User: What is the target, and where does the binder sit?

Target sequence: MNYFDLFSLPVIFPIDQTRLSETYRELQKQYHPDKFVMQNDSERLRAMQKSTEINDAYQTLKNSCLRAQYLLLLAGLDIALEHKTLQDTAFLVQQMEWRETIAAFTEDDQDKMDEFALQLQQQVAGLESKIEVQLQNDELEATADSIRQLKFMLKLQIELVLIEEKLFD

Starting nanobody: QVQLVESGGGVVQPGRSLRLSCAASGFSSDILLMGWYRQAPGKQRELVASILSSDGRTNYADSVKGRFTISRDNSKNTMYLQMNSLKPEDTAVYYCATRDGQRFLSGGYAHWGQGTQVTVSS

Here is the predicted structure of the unmutated complex.
Amino acid sequence: MNYFDLFSLPVIFPIDQTRLSETYRELQKQYHPDKFVMQNDSERLRAMQKSTEINDAYQTLKNSCLRAQYLLLLAGLDIALEHKTLQDTAFLVQQMEWRETIAAFTEDDQDKMDEFALQLQQQVAGLESKIEVQLQNDELEATADSIRQLKFMLKLQIELVLIEEKLFD
Amino acid sequence: QVQLVESGGGVVQPGRSLRLSCAASGFSSDILLMGWYRQAPGKQRELVASILSSDGRTNYADSVKGRFTISRDNSKNTMYLQMNSLKPEDTAVYYCATRDGQRFLSGGYAHWGQGTQVTVSS
């Protein structure tokens, strides 16, 4: 039984985030360790193990990058067990340029930062759409490369948020 | 307790074949993926071949496709890697590994064997 089955969700990349959150709350209520305080040690251990599994599944399915990696694992490619680097030079150059753009923002650039945030969101959405198609077409190695790119993009969004907080806190 | 023991490694000439075995014990019903990985000196560990427990689907690294075949014998709890047309570039330590699908985020769910050396002398 995989994580999608645990949450009664279809085994596909697009996900209903509302249904995911609702099911997580229901499973947490059912398996929360506090409900087993009066049980023997064996039953309390099982409840803790199940609660941990539910949390791992939720964090995996909630995050598009982890969800894609998990779907890739279900198709037989576990990229966490190998160390391949992204070799797309054009993408890596673009990443350097975007980081220079972020580093150059000042307190006078709020509108430009908002525009840049939208640009990054569009890039992320484009990669997510590409990953969906690649998984449907069983293109496992290409999916792995797109996941590596998505990781870079999500990290870049975090860096933009951190600079915004520094400038306008 | 999961234990994986590799065997069948050795020194061979280019163009020859070897068959690696991975004997498995202590498995729970939660094993999702079994596979062979290799690590050459100074290089990172890479996937060679994998097989899904659910339907027997296989995946191969491009560098070995058409030359290597992964298979499984459920009656003996043994996984095999048939390595044909061996090249000097295939020289590495080969590891058998399993992956549990129930604890994806925790690093404690991958189980590894001790490794078996394969050397293809040119």

Advisor: The target is the co-chaperone HscB homolog from Psychromonas ingrahamii. The nanobody covers the target's N-terminus, a helical surface including D56, Y70 and L73, and the stretch from G76 to H83. Every structure and outcome here is computed, not measured. Numbering is sequential along each chain and follows no antibody scheme.

User: What's the effect of the nanobody mutations L32F, Q102R and F104Y on binding?

Advisor: Negative, by prediction. In the starting binder, L32 in CDR1 rests on target L73 and L74. In CDR3, Q102 and F104 make backbone hydrogen bonds to target Y3, and the F104 ring nestles among Y3, T60, Q69, Y70 and L73. The mutant has no reliable placement, and no single mutation can be blamed. The start remains the working design.

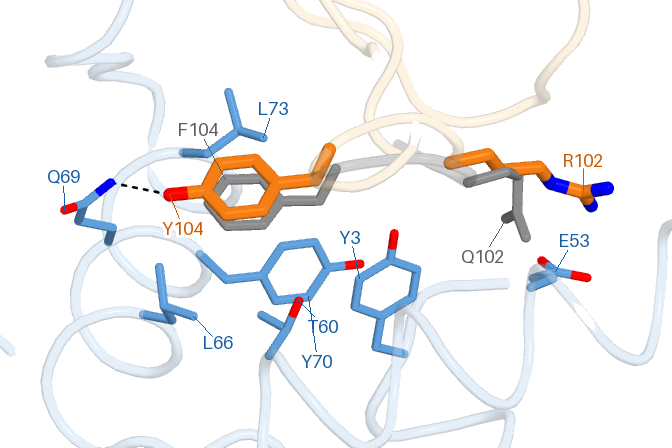
F104Y and Q102R near target Y3, E53 and Y70, with old side chains gray, new ones orange and target residues blue. In every panel, a dashed line is a polar contact in that particular model; the text counts only contacts that most of the models share.

User: How's binding affected by L32W, L33N and R99Y?

Advisor: Negatively, the prediction says. Binder L32 and L33 lie against target L73, L74 and G76, while R99 in CDR3 forms a salt bridge with target D78. Tyrosine cannot supply that charge, which may contribute, but the mutations come together and the resulting pose is uncertain. None is kept.

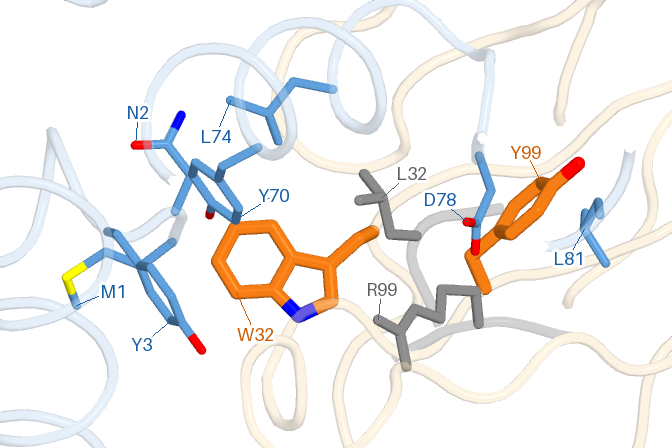
L32W and R99Y with target Y3, Y70, L74 and D78.

User: If we introduce L32Y, Q102I and Y109H, should we expect the binder to improve?

Advisor: Yes, improvement is expected. Binder Y32 still leans on target L73 and adds a hydrogen bond to the L74 backbone. I102 trades the backbone bond to target Y3 for packing against N2, Y70 and L74. Position 109 in CDR3 makes no lasting contact either way. Elsewhere, binder S106 gains a backbone hydrogen bond to target D56, while binder L52 and F104 lose target L74 and L73, respectively. The credit cannot be divided, and all three mutations enter the working design.

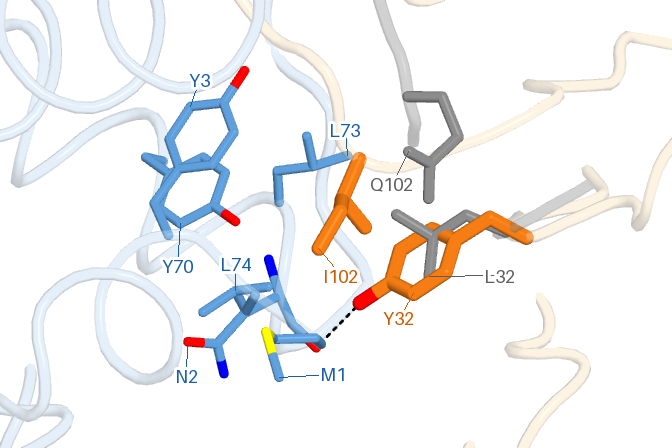
Q102I and L32Y near target N2, Y70, L73 and L74, with the old binder overlaid on the new pose.

User: Are I102L, R103M and S106D likely to harm binding?

Advisor: No, together they are predicted to be about neutral. In CDR3, L102 swaps the isoleucine's contacts for target E53 and a backbone bond to Y3. M103 meets target T52, where arginine only grazed Y3. D106 loses the bond to target D56 and puts a negative charge beside it. Gains and losses may cancel, and the working design stays unchanged.

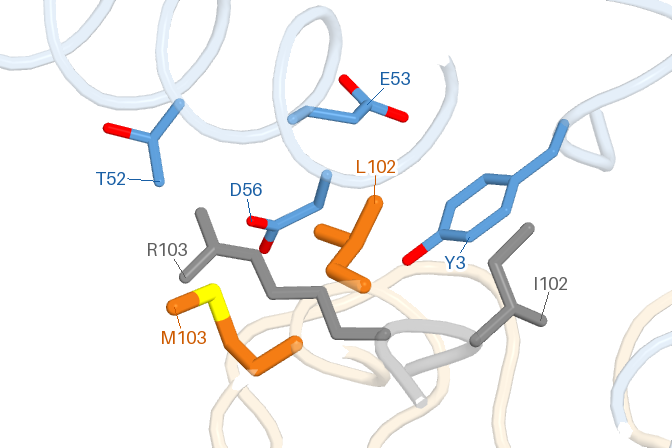
I102L and R103M near target Y3, T52, E53 and D56, with the old binder overlaid on the new pose.

User: Relative to the working design, is the R99F mutant a tighter or a looser binder?

Advisor: Far looser, as modelled. Binder R99 lies against target L73 and pairs with D78. Phenylalanine could offer packing but no charge, and the mutant finds no dependable pose. R99 stays.

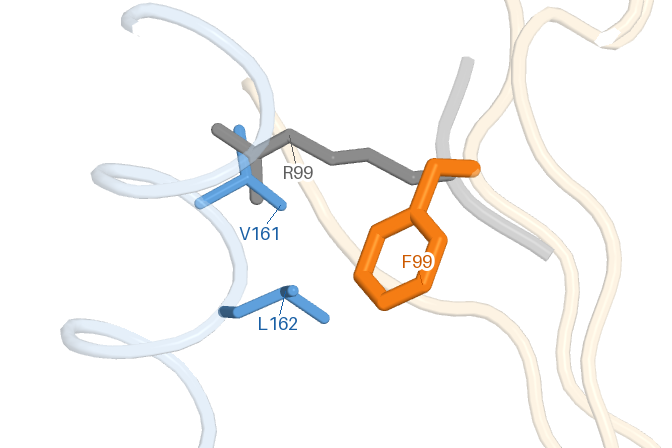
R99F with target V161 and L162, the old binder overlaid on the new pose.

User: Is R99I bad news for binding?

Advisor: Yes, very bad news in the prediction, again without a settled pose. A branched aliphatic side chain fails as the aromatic one does, suggesting that hydrophobic contact cannot replace the salt bridge to target D78. The mutation is dropped.

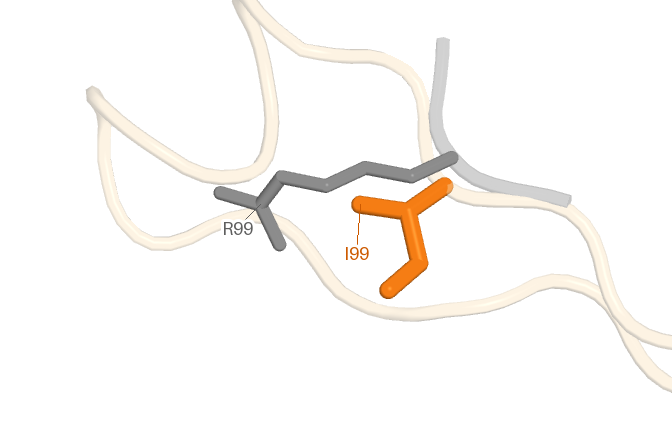
R99I with the old binder overlaid on the new pose and no target residue near enough to draw.

User: What's the effect of R99T, I102Q and L105P?

Advisor: Strongly negative, as computed. In the working design, R99 pairs with target D78, I102 touches N2, Y70 and L74, and L105 sits against D56 and Q59. The mutant cannot be placed with confidence. Losing the arginine may be enough, and proline could distort CDR3, but their effects are not separated here. None carries forward.

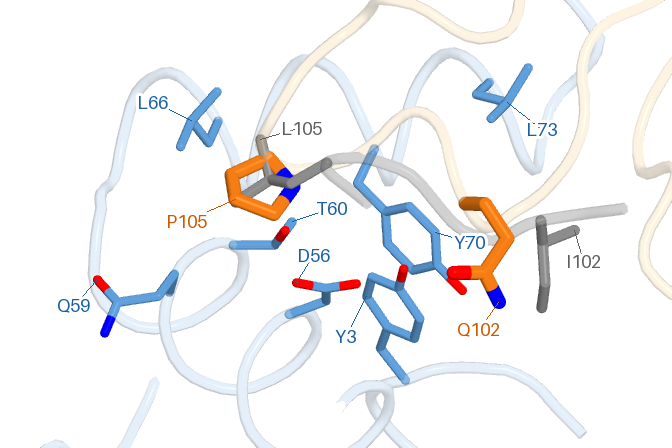
L105P and I102Q with target Y3, D56, Q59 and Y70.

User: How's binding affected by F104Y alone?

Advisor: Very negatively, in the model. Binder F104 fills a largely hydrophobic pocket lined by target Y3, T60, L66, Q69 and Y70. Tyrosine adds only a hydroxyl, yet no convincing pose remains. The pocket plausibly lacks room or a hydrogen-bond partner for that group, so phenylalanine stays.

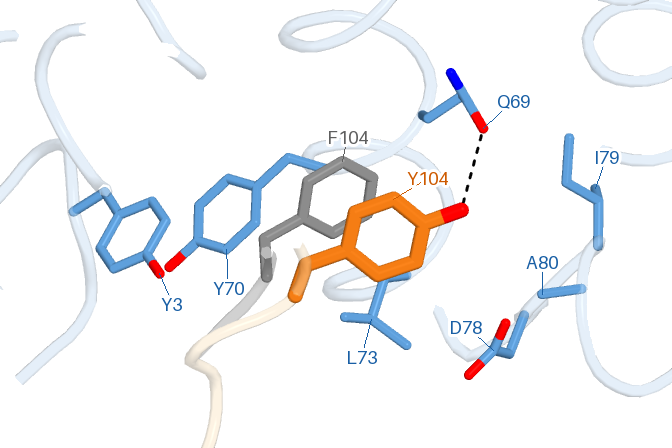
F104Y with target Y3, Q69, Y70 and L73.

User: If we introduce R57M, should we expect improvement?

Advisor: No, expect a large decline, with no trustworthy pose. Binder R57 in CDR2 only brushes target A75 in the working design, so its contacts there don't explain the result. Its salt bridge to target D138 in the starting complex hints that the charge matters. R57 is retained.

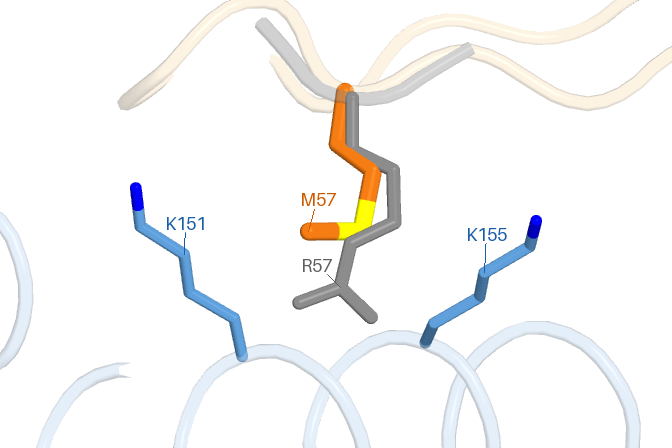
R57M with target K151 and K155, the old binder overlaid on the new pose.

User: Is I102R likely to be harmful?

Advisor: Yes, it is predicted to be very harmful. Binder I102 lies against target N2, Y70 and L74, and the mutant has no well-defined placement. A long, positively charged side chain may be hard to accommodate on that partly hydrophobic patch. The working design is unchanged.

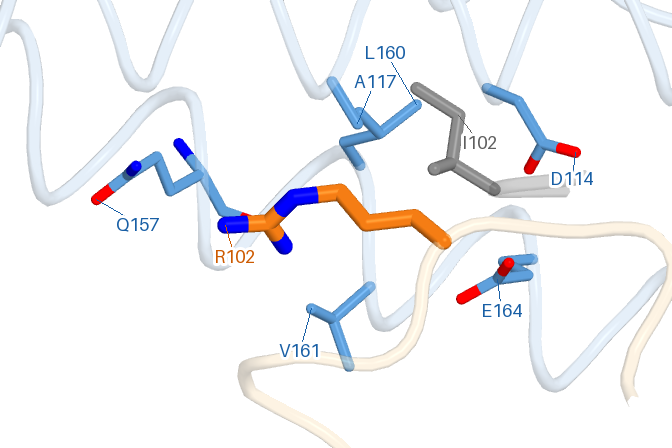
I102R with target D114, Q157, L160 and E164, the old binder overlaid on the new pose.

User: Is the mutant with Y32D, R103E and S106N tighter or looser than the working design?

Advisor: Much looser by prediction, and its pose is unresolved. Binder Y32 contacts target L73 and the L74 backbone, R103 skims Y3, and S106 bonds to D56. Aspartate removes an aromatic ring beside leucines, and glutamate may be repelled by target D56, though neither explanation is isolated. All three are discarded.

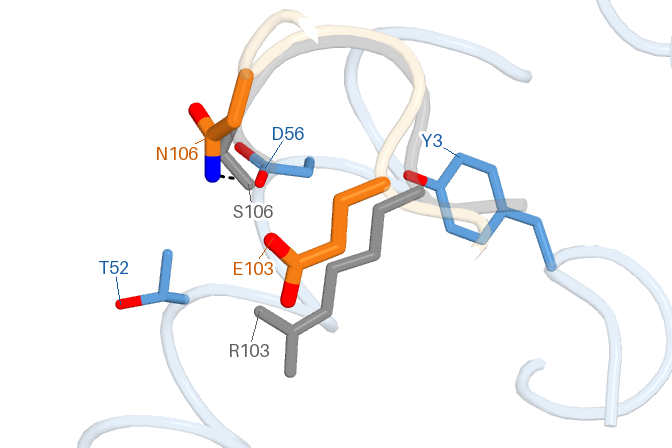
S106N and R103E with target Y3, T52 and D56.

User: Is G101L bad news for binding?

Advisor: No, the prediction is good news. Binder G101 in CDR3 has no persistent target contact, whereas leucine packs against target Y70 and L73 and makes a backbone hydrogen bond to Y70. It probably covers hydrophobic surface that glycine leaves unused. Nearby, binder I102 gives up target N2 for a backbone bond to Y3, and binder I31 reaches target M1. G101L joins the working design.

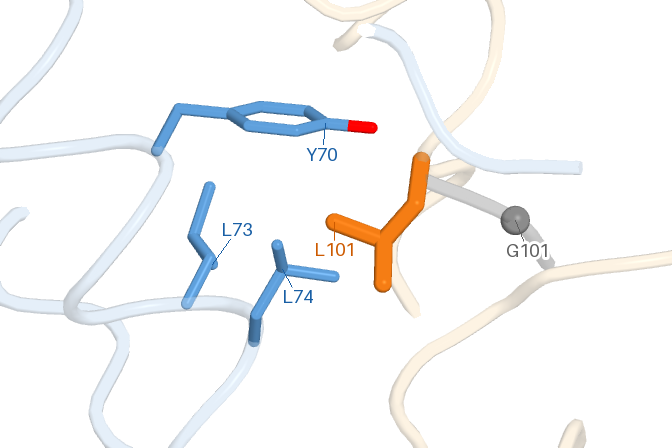
G101L with target Y70, L73 and L74.

User: What's the effect of I102Q by itself?

Advisor: Positive, as predicted. Binder Q102 keeps the backbone bond to target Y3 and adds a hydrogen bond to E53, which isoleucine's side chain cannot make. Binder L33 also gains contact with target L73. This restores the starting residue: with L101 now covering the hydrophobic patch, position 102 may be better used for a polar contact. The mutation is kept.

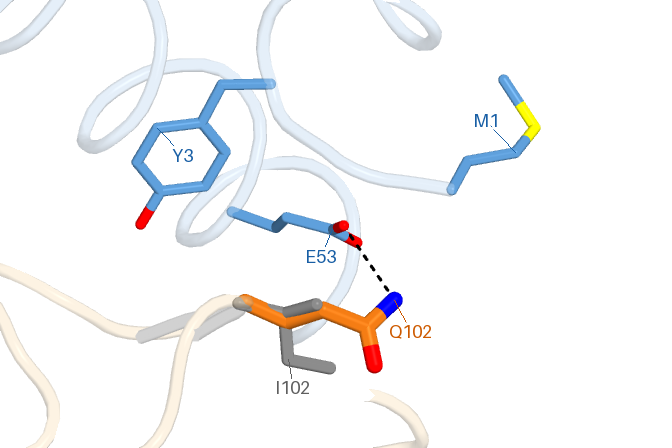
I102Q with target M1, Y3 and E53.

User: How's binding affected by N59S?

Advisor: Very negatively, according to the model. Binder N59 in CDR2 rests on target G76, while the shorter serine only grazes A75, G76 and L140. In the framework, L47 gains target L77, but Q44 loses its packing and hydrogen bond with target H83, and R45 loses its bond to the L81 backbone. Asparagine may help seat the binder along this whole stretch, and it stays.

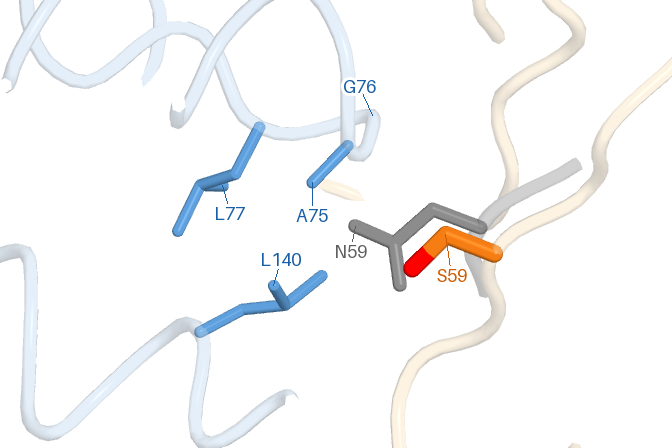
N59S with target A75, G76, L77 and L140.

User: Which design is best overall, and what does this target want from a binder?

Advisor: The best carries L32Y, G101L and Y109H: QVQLVESGGGVVQPGRSLRLSCAASGFSSDIYLMGWYRQAPGKQRELVASILSSDGRTNYADSVKGRFTISRDNSKNTMYLQMNSLKPEDTAVYYCATRDLQRFLSGGHAHWGQGTQVTVSS

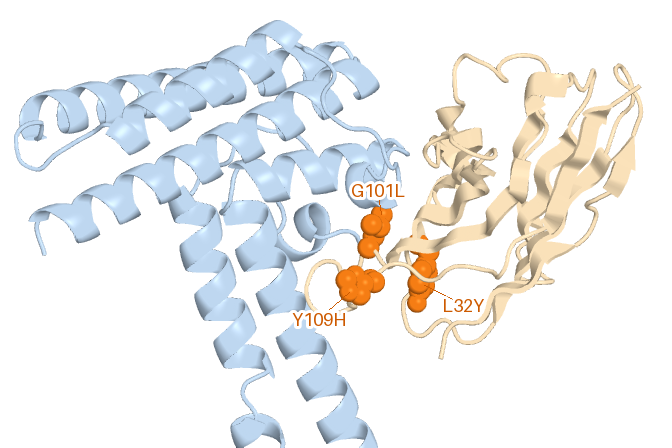
The final complex, with the target pale blue, the binder pale orange and side chains that differ from the start as orange spheres.

It is predicted to be far better than the start, with moderate confidence in its interface. Only G101L is isolated as a gain, and neither Y32 nor H109 makes a steady contact in the final complex.

The predictions favor a CDR3 that covers target Y70 and L73 with leucine at 101 and phenylalanine at 104, with L105 packing alongside. Around that core they favor polar partners: binder R99 for target D78, Q102 for E53, S106 for D56, and backbone bonds to Y3. In CDR2 they favor R57, which pairs with target D138 in the final complex, and N59 against G76. Binder framework residues Y37, Q44, R45, L47 and W112 hold target L81 to H83, though no mutant tests them directly.

The predictions disfavor hydrophobic replacements for binder R57 or R99, a hydroxyl on the ring at 104, arginine at 102 and serine at 59. More tentatively, they argue against adding acidic side chains near target D56.